Target, a PqqD family chaperone of lasso peptide biosynthesis from Streptomyces: MSYSLAPHVAAAETDDGMVLLHETTGRYWMLNTTGAAVVRSLRQGKEVAEIVDELSARFSLDITRVTADVDALLKRLTEAGLVTR

Starting antibody Fv, heavy chain (HC) and light chain (LC): VH: EVQLVESGGGLVQPGGSLRLSCAASGFTFSDATMNWVRQAPGKGLEWVGEILPKSGSGTTHYAESVKGRFTISRDDSKNSLYLQMNSLKTEDTAVYYCARWPGGFRLEKDKDGEEDPWGQGTTVTVSS VL: DIVMTQTPLSLSVTPGQPASISCKSSQSLLSLFFGSDLNWVLQKPGQSPQRLIYETSNRASGVPDRFSGSGSGTDFTLKISRVEAEDVGVYYCMQSYVTPTFGQGTKLEIK

Backbone model:
């Protein structure tokens, strides 16, 4: 299962993570460093399962918990119009 | 004004089927995750399921108590949400609400001009 | 599923006095990406539910400032600084971190 940034959404790195900007509305959202890592991976074309595996390994976290967190993030990004499938 | 109006409730026998509708107005329905929540007589609230906007996937999720029996769908051209209920049980007797609640990003600067609307509910009675 | 446990299940309060409702989740609601996604919902007698608090401590539009939410992880609290007659009803906590689940409700009555 894969996602991509929606049209007219720009990503800018910050010291504390990332800002997603909807260029036509001027609205923006801040992601923490782990959220930024997810967005970077989506922009590289990685599948959700691969992102979950990488986060689980990187932070030594239970894969079931990481899956739930990634699914919740993607739900929120979708609701905000920042990503599409 | 933001409104959700449920319809289609009624009396049905165990094993039967019923289709609920929820008509939405006053907001951009096609961008919203929509939910069904039910309340058995004299009991608390129970989440039934959700459907995401089609722009994100149109994915549905269900409570375990209804999985395999209930199906949520949407028609964005009609601003309508549906709940198809099959293989109904007496435990499914409840008032059914449709509801919208917003996503969780704290930095969106819009005040929530739209409320977190819930409909008035429609009653489903499953009885012999 | 995450089980939400509310205490007390019933509360009788003299008008003007404070009230406090506890909600505990069976798993942490903290995520890699967000704070705790805990909501408080009120159902007044004969009415549809309405959301009072989202993301633990944020009041929904039109909710008086006498309502406040706090907590983190697994332990959450709704406080009403001065109970008014219009506050009667059943209060539910709800997590929306994963598949939404509700607490069993706390009935608030006026003494």
């Amino acid at each position: 299962m894969s996602y991509s940034l929606a049209p007219h959404v720009a990503a800018a790195e910050t010291d504390d993570g990332m800002v997603l900007l909807h260029e036509t509305t001027g609205r923006y959202w801040m992601l923490n460093t782990t959220g930024a890592a997810v967005v970077r991976s989506l922009r590289q074309g990685k599948e959700v399962a691969e992102i979950v595996d990488e986060l689980s390994a990187r932070f030594s976290l239970d894969i079931t918990r990481v899956t739930a967190d990634v699914d919740a993030l993607l739900k929120r990004l979708t609701e905000a119009g920042l990503v599409t499938r | 004004e933001v409104q959700l109006v449920e319809s289609g409730g009624g009396l049905v026998q165990p094993g039967g089927s019923l289709r609920l509708s929820c008509a939405a107005s006053g907001f951009t329905f096609s961008d919203a995750t929509m939910n069904w929540v039910r309340q058995a007589p004299g009991k608390g609230l129970e989440w039934v399921g959700e459907i995401l906007p089609k722009s994100g996937s149109g994915t549905t999720h269900y409570a375990e108590s209804v999985k395999g029996r209930f199906t949520i769908s949407r028609d964005d051209s009609k601003n309508s949400l549906y709940l198809q209920m099959n293989s109904l049980k007496t435990e499914d007797t409840a008032v059914y609400y449709c509801a919208r609640w917003p996503g969780g990003f704290r930095l969106e600067k819009d005040k929530d001009g739209e409320e977190d609307p819930w409909g008035q509910g429609t009653t489903v009675t499953v009885s012999s | 599923d995450i089980v939400m446990t509310q205490t007390p299940l019933s509360l009788s309060v003299t008008p003007g006095q404070p009230a406090s409702i506890s909600c505990k989740s069976s798993q942490s609601l903290l995520s890699l990406f967000f704070g705790s996604d805990l909501n408080w919902v009120l159902q007044k007698p004969g009415q549809s539910p309405q959301r009072l608090i989202y993301e633990t401590s944020n009041r929904a539009s039109g909710v008086p400032d006498r309502f406040s939410g706090s907590g983190s992880g697994t332990d959450f609290t709704l406080k009403i600084s001065r109970v008014e007659a219009e506050d009667v009803g059943v209060y539910y906590c709800m997590q929306s971190y994963v598949t939404p689940t509700f607490g069993q409700g706390t009935k608030l009555e006026i003494k």

The target site spans a strand from Arg27 to Leu31 and neighbouring helices, one of which carries Lys75, Arg76 and Glu79. Numbering is sequential along each chain. All structures and binding effects here are computed by a predictive model, not measured. The starting design, which the model cannot place reliably on the target, is the first incumbent.

The first variant is HC p.Arg106Lys, in CDR-H3, where the arginine has no assignable contacts. For this mutation, the model expects binding to hold about level. Exchanging one positive side chain for another leaves the placement unresolved, and the incumbent stays.

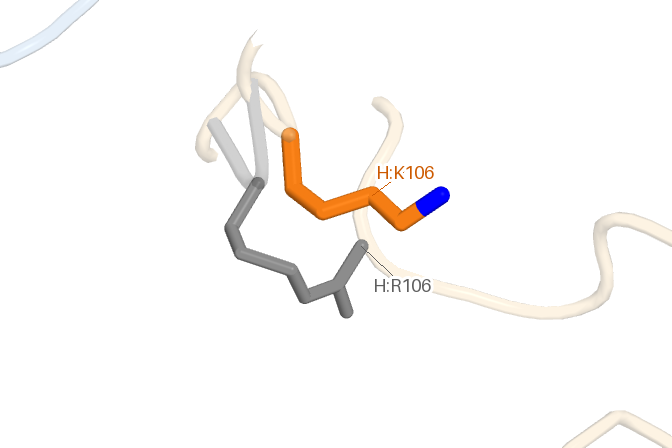
HC p.Arg106Lys, old side chain gray and new orange, with no target residue (otherwise blue) near enough to draw. Each close-up shows one of several predicted models, with close polar atoms joined by dashes; the text goes by what most predictions agree on, which may be fewer bonds.

HC p.Ser55Ala/p.Leu107Glu alters CDR-H2 and CDR-H3, again at residues with no defined partners. Swap in this pair and the Fv ends up a far stronger predicted binder, becoming the incumbent. A definite pose appears: Glu107 lies against target Arg27 and Trp29 and forms a salt bridge with Arg27, while Ala55 grazes target Thr78 and Gly81. The charge pair plausibly anchors the loop, though this variant cannot separate the mutations.

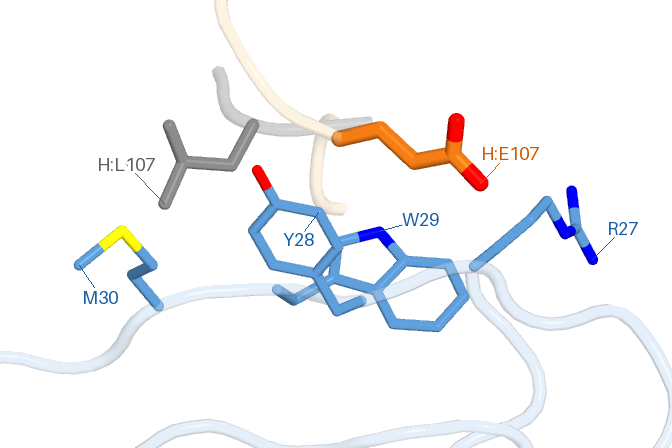
HC p.Leu107Glu with target Arg27, Tyr28, Trp29 and Met30.

HC p.Leu52Phe enlarges a CDR-H2 residue that rests on target Lys75 and Glu79. Engineered into the incumbent, it is predicted to loosen binding sharply. The model no longer settles on a pose, perhaps because this interface cannot adjust to a rigid ring. Leu52 stays.

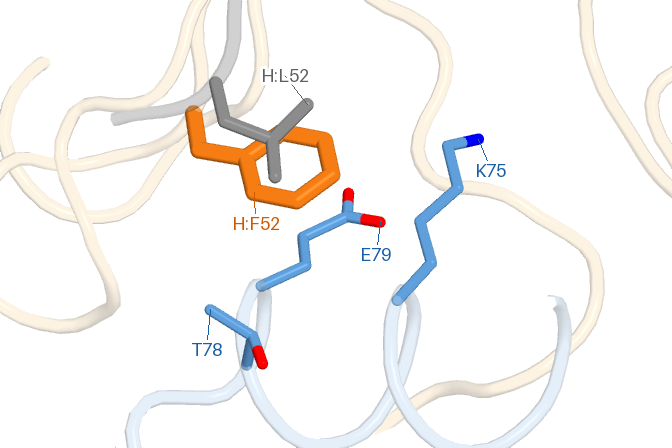
HC p.Leu52Phe with target Lys75, Thr78 and Glu79.

HC p.Phe105Leu replaces a CDR-H3 ring nestled among target Trp29, Leu31, Arg76, Leu77 and Leu82. The model expects binding to hold, so the incumbent stands. Leucine reaches only Arg76 and Leu77, suggesting that a smaller hydrophobic side chain is enough for this patch.

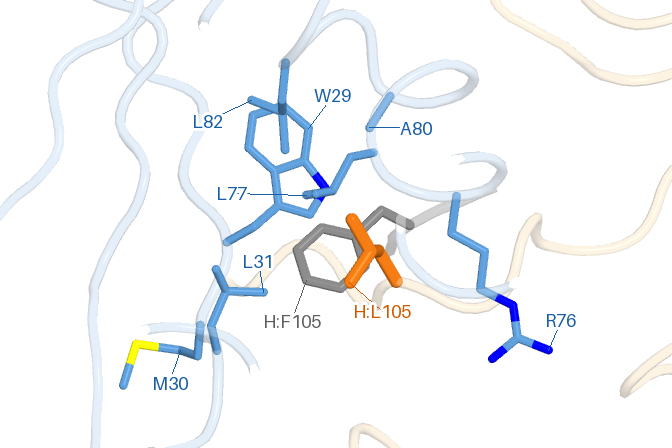
HC p.Phe105Leu among target Trp29, Leu31, Arg76, Leu77 and Leu82.

HC p.Thr33Leu changes a CDR-H1 residue that hydrogen-bonds to target Glu79. Swap it in and the Fv ends up a weaker predicted binder. Leucine touches Glu79 but has no hydroxyl to offer its carboxylate, which probably explains the cost. LC Phe34 also loses contact with target Ala72. Thr33 stays.

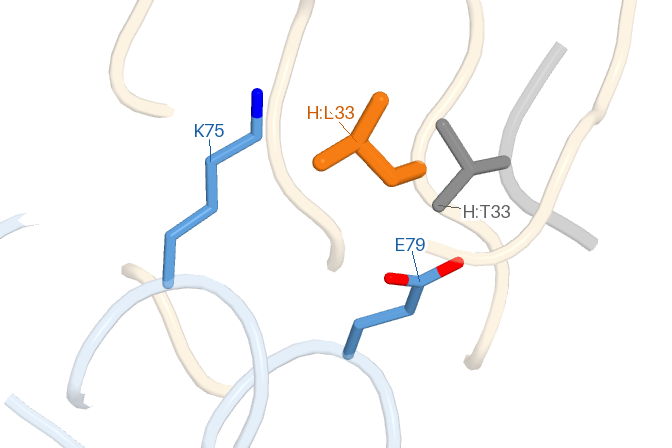
HC p.Thr33Leu beside target Lys75 and Glu79.

HC p.Leu52Phe/LC p.Phe34Trp adds bulk to both chains. Leu52 sits against target Lys75 and Glu79, and Phe34, in CDR-L1, against target Ala72, Leu73 and Arg76. Built into the incumbent, the pair greatly loosens modelled binding and is dropped. No reliable pose remains. The HC mutation did this alone, so the tryptophan's own effect is unknown.

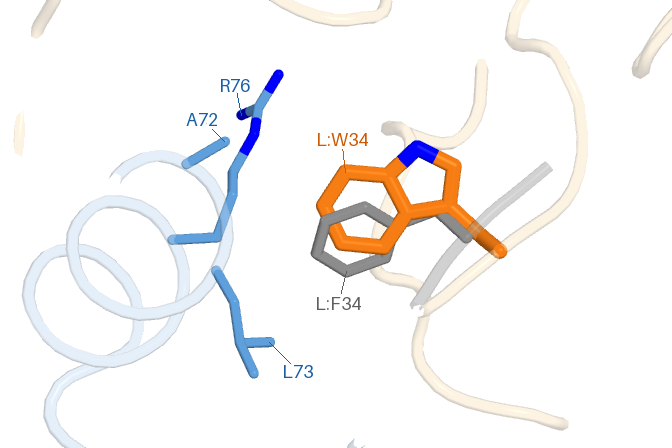
LC p.Phe34Trp with target Ala72, Leu73 and Arg76.

HC p.Glu108Val replaces a CDR-H3 residue lying against target Tyr28. For this mutation, the model expects binding to fall steeply. The placement becomes uncertain, possibly because short, branched valine cannot lie along the tyrosine as glutamate does. Glu108 stays.

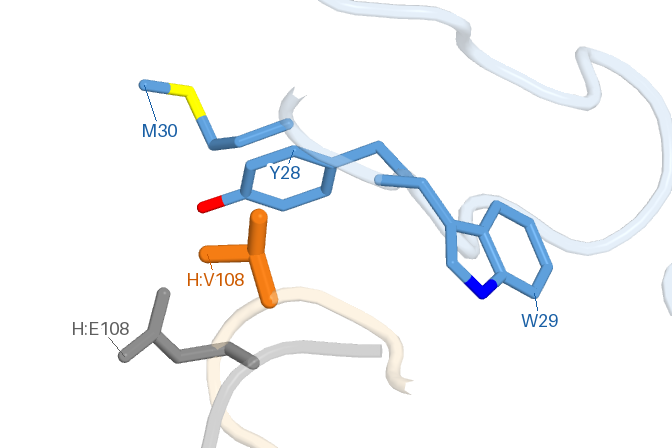
HC p.Glu108Val with target Tyr28, Trp29 and Met30.

HC p.Ala55Ser restores the starting residue where alanine brushes target Thr78 and Gly81. With serine back, the Fv is a weaker predicted binder, so Ala55 stays. Serine skims target Thr78 and Glu79, and HC Glu50 is no longer near Glu79, but these changes do not readily explain the loss. The reversion does indicate that alanine contributes, and that HC Glu107 can support a pose without it.

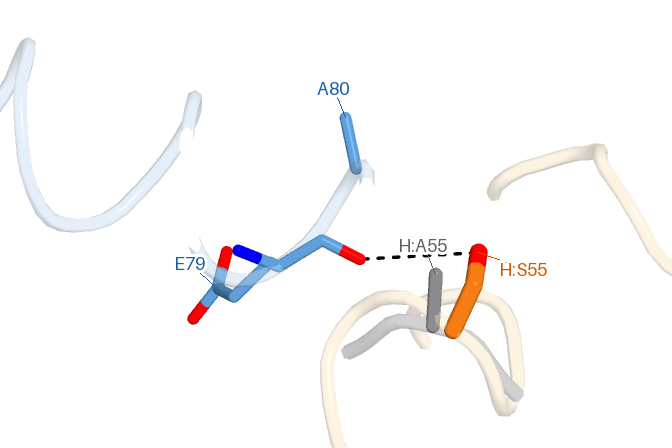
HC p.Ala55Ser near target Glu79 and Ala80, with the old binder laid onto the new pose.

HC p.Gly104Ser/p.Phe105Leu changes adjacent CDR-H3 residues: the glycine just reaches target Arg76, and the phenylalanine covers the patch around target Trp29 and Leu77. Engineered into the incumbent, the pair loosens predicted binding and is not kept. Ser104 hydrogen-bonds to Arg76, and Leu105 contacts Trp29, Arg76 and Leu77. However, HC Glu50 and Leu52 both draw away from target Glu79, so the local fit may come at the expense of CDR-H2.

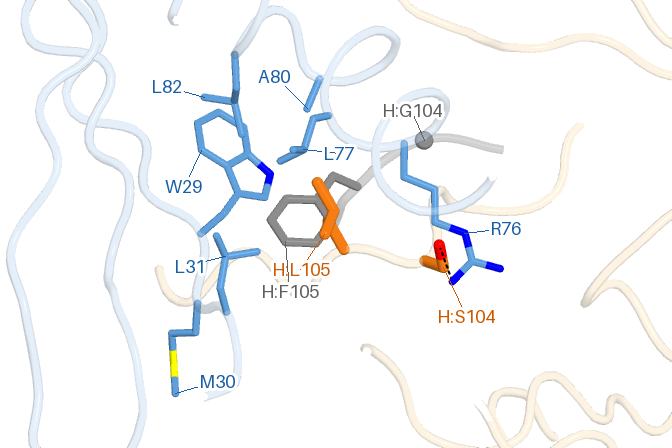
HC p.Gly104Ser/p.Phe105Leu among target Trp29, Leu31, Arg76, Leu77 and Leu82.

HC p.Gly103Ser adds a side chain where CDR-H3 lightly touches target Arg76. The model expects binding to rise, and this variant becomes the incumbent. Serine makes only glancing contact with target Arg76 and Glu79, so the benefit may come from restraining a flexible loop.

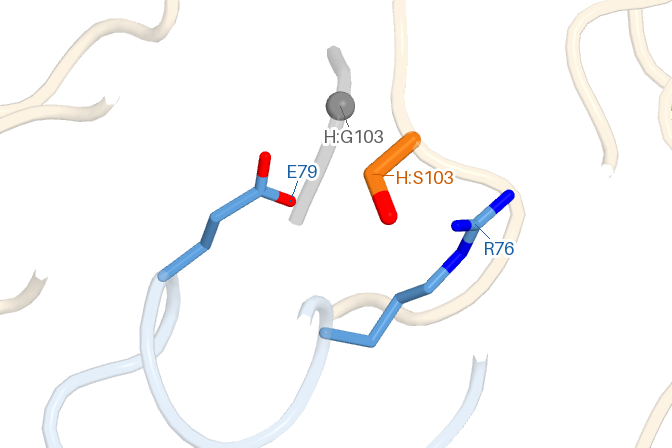
HC p.Gly103Ser with target Arg76 and Glu79.

HC p.Gly104Ser now comes alone, at a glycine with no consistent target contact in this incumbent. Swap it in and the Fv ends up a stronger predicted binder, so it is carried forward. The serine only grazes target Arg76. It may further steady the loop, but context seems to matter: the earlier, unfavorable pairing had HC Leu105 and lacked HC Ser103.

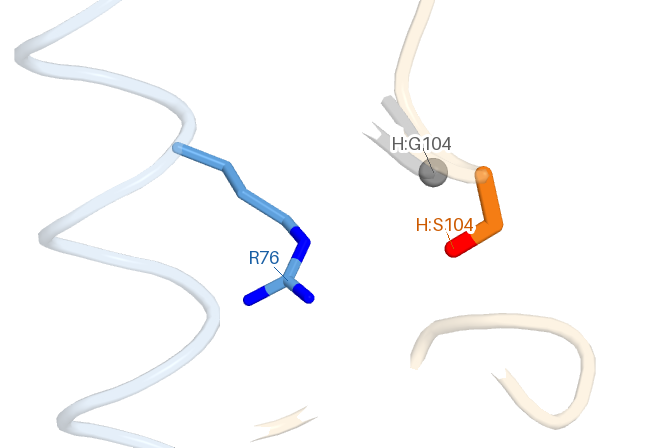
HC p.Gly104Ser beside target Arg76.

LC p.Asp37Trp replaces the CDR-L1 aspartate that forms a salt bridge with target Arg76. Placed in the incumbent, it drastically loosens predicted binding. No dependable pose survives, probably because a large neutral ring both removes the charge pairing and crowds the arginine. Asp37 stays.

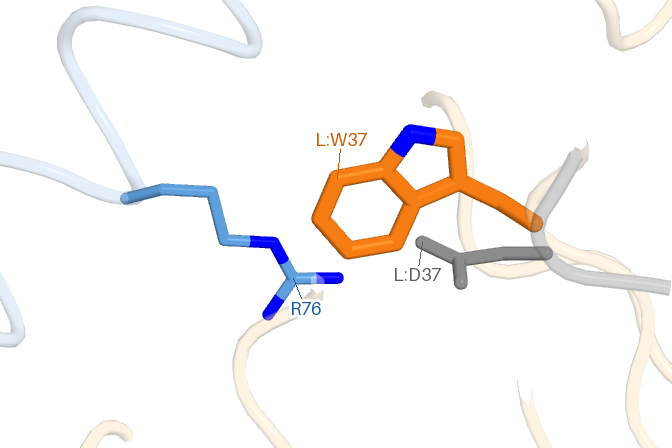
LC p.Asp37Trp beside target Arg76.

HC p.Gly56Leu alters a CDR-H2 glycine that skims target Thr78. The model expects binding to fall a long way, and Gly56 stays. Leucine meets target Tyr3, Lys75 and Thr78, and HC Ser103 settles against target Arg76. Yet HC Asp31 loses its salt bridge to target Arg27, and HC Glu50 and Leu52 leave target Glu79. The added bulk seems to shift the Fv off more useful contacts.

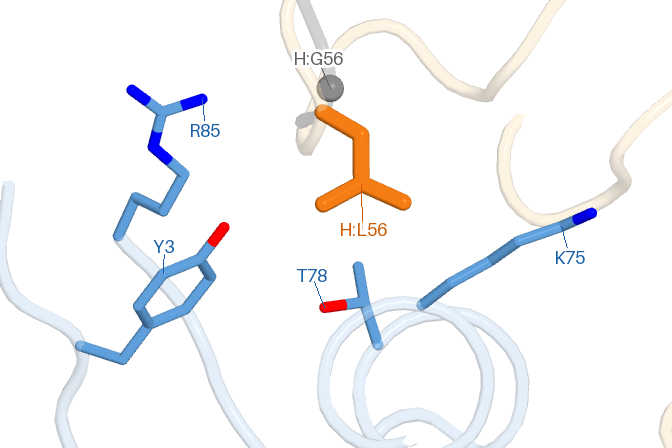
HC p.Gly56Leu with target Tyr3, Lys75, Thr78 and Arg85, the old binder laid onto the new pose.

HC p.Arg106Lys returns, with the arginine now brushing target Trp29. Swap in lysine and the Fv is a stronger predicted binder and the new incumbent. Lysine touches Trp29 just as lightly, so the contacts do not explain the gain. The earlier neutral result may reflect the lack of a settled interface then.

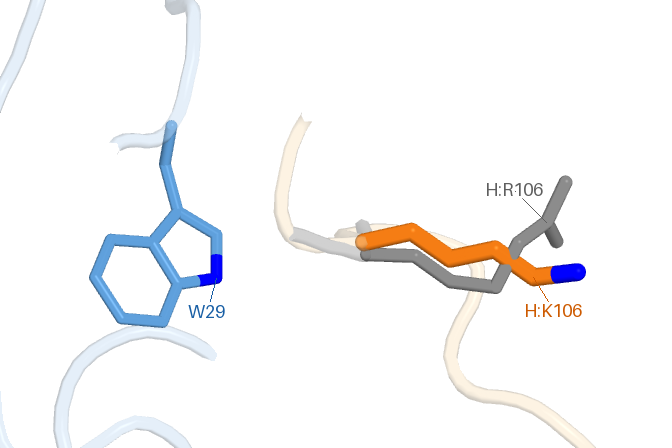
HC p.Arg106Lys beside target Trp29.

HC p.Phe105Leu is tried again, the ring still contacting target Trp29, Leu31, Arg76, Leu77 and Leu82. Engineered into this incumbent, it tightens predicted binding and is kept. Leucine retains Trp29, Arg76 and Leu77, while HC Lys106 gains a backbone-to-backbone hydrogen bond with target Met30 and LC Leu32 reaches target Val66. With its neighbours changed, the smaller residue may now let the loop pair more closely with the target strand.

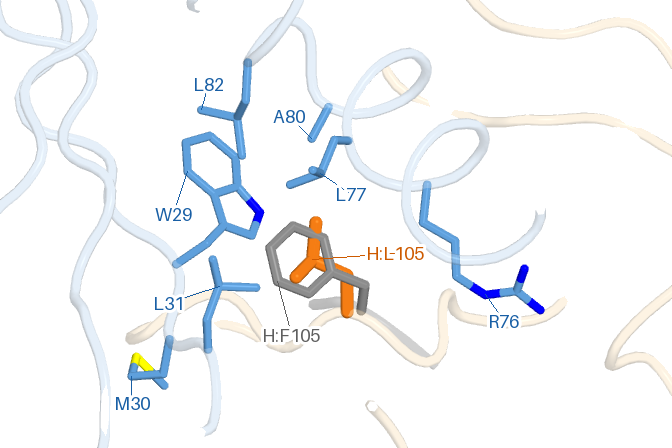
HC p.Phe105Leu with target Trp29, Met30, Leu31, Arg76 and Leu77.

HC p.Thr33Lys puts a positive charge where threonine hydrogen-bonds to target Glu79. The model expects binding to fall sharply, and Thr33 stays. Lysine touches Glu79 without forming a salt bridge and lies near the like charge of target Lys75, while HC Glu107 loses its packing against target Arg27. As with leucine, a longer side chain seems a poor substitute for a well-placed hydroxyl.

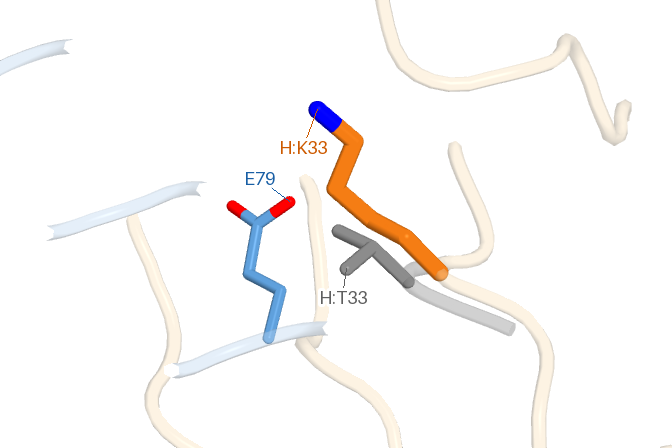
HC p.Thr33Lys beside target Glu79.

HC p.Leu52Phe recurs, with leucine still against target Lys75 and Glu79. Swap it in and the Fv is predicted to bind much like the incumbent, which stands. The ring keeps both partners, but HC Glu50 and Pro53 move off Glu79, and LC Asp37 loses its salt bridge to target Arg76. The revised CDR-H3 may let the interface tolerate bulk that previously unseated it.

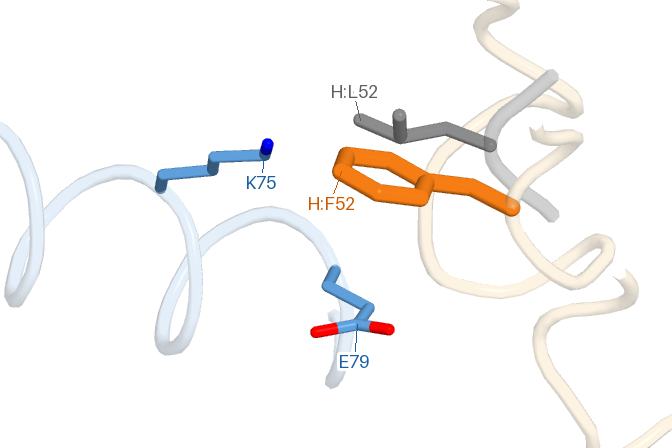
HC p.Leu52Phe with target Lys75 and Glu79.

HC p.Asp31Arg reverses the charge of a CDR-H1 residue salt-bridged to target Arg27. Engineered into the incumbent, it loosens predicted binding and is dropped. The new arginine still lies against Arg27, so repulsion probably replaces attraction.

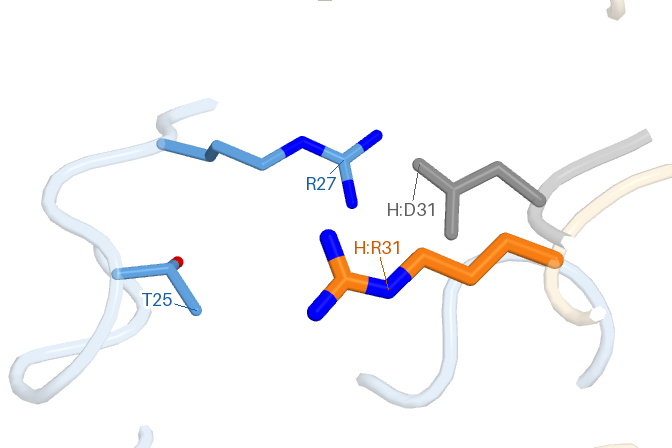
HC p.Asp31Arg with target Thr25 and Arg27.

The best design overall carries HC p.Ser55Ala/p.Gly103Ser/p.Gly104Ser/p.Phe105Leu/p.Arg106Lys/p.Leu107Glu and an unchanged LC. Its interface is modelled with confidence, and its predicted binding is far better than that of the start.

Final sequence: VH: EVQLVESGGGLVQPGGSLRLSCAASGFTFSDATMNWVRQAPGKGLEWVGEILPKAGSGTTHYAESVKGRFTISRDDSKNSLYLQMNSLKTEDTAVYYCARWPSSLKEEKDKDGEEDPWGQGTTVTVSS VL: DIVMTQTPLSLSVTPGQPASISCKSSQSLLSLFFGSDLNWVLQKPGQSPQRLIYETSNRASGVPDRFSGSGSGTDFTLKISRVEAEDVGVYYCMQSYVTPTFGQGTKLEIK

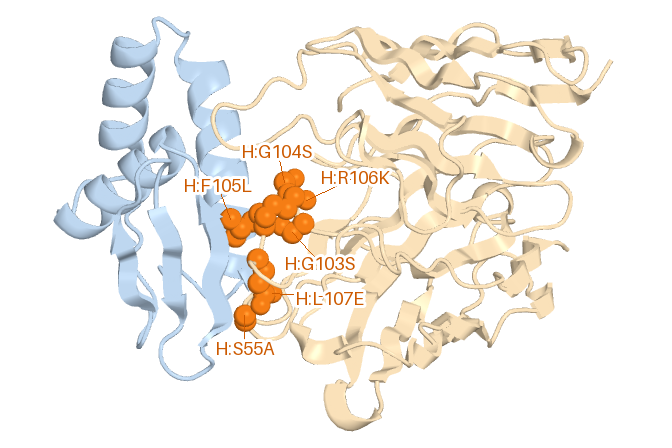
The final complex, target pale blue and binder pale orange, with side chains that differ from the start as orange spheres.

The predictions favor a binder that engages the target's strand and helices together. Along the strand, they favor acidic residues at HC 31 and 107 facing target Arg27, with the backbones of HC Lys106 and Glu108 bonding to target Met30 and Tyr28, respectively. HC 105 suits a hydrophobic side chain between target Trp29 and Leu77, preferably leucine once HC Ser103, Ser104 and Lys106 are present.

On the helical side, target Arg76 takes a salt bridge from LC Asp37 and hydrogen bonds from HC Ser104 and LC Ser96 and Tyr97. Target Glu79 suits the short hydroxyl side chain of HC Thr33, with HC Leu52 and Pro53 packed alongside, while HC Glu50 pairs with target Lys75. LC Leu32, Phe33 and Phe34 cover a largely hydrophobic surface including target Val38, Phe59, Val66 and Leu73, though none is tested alone.

The predictions also favor keeping HC Ala55 and Gly56 small. They disfavor long side chains at HC 33, positive charge at HC 31, valine at HC 108 and tryptophan at LC 37, and phenylalanine at HC 52 is neutral at best. Conservative CDR-H3 mutations that first look neutral can be favored once the surrounding loop has changed.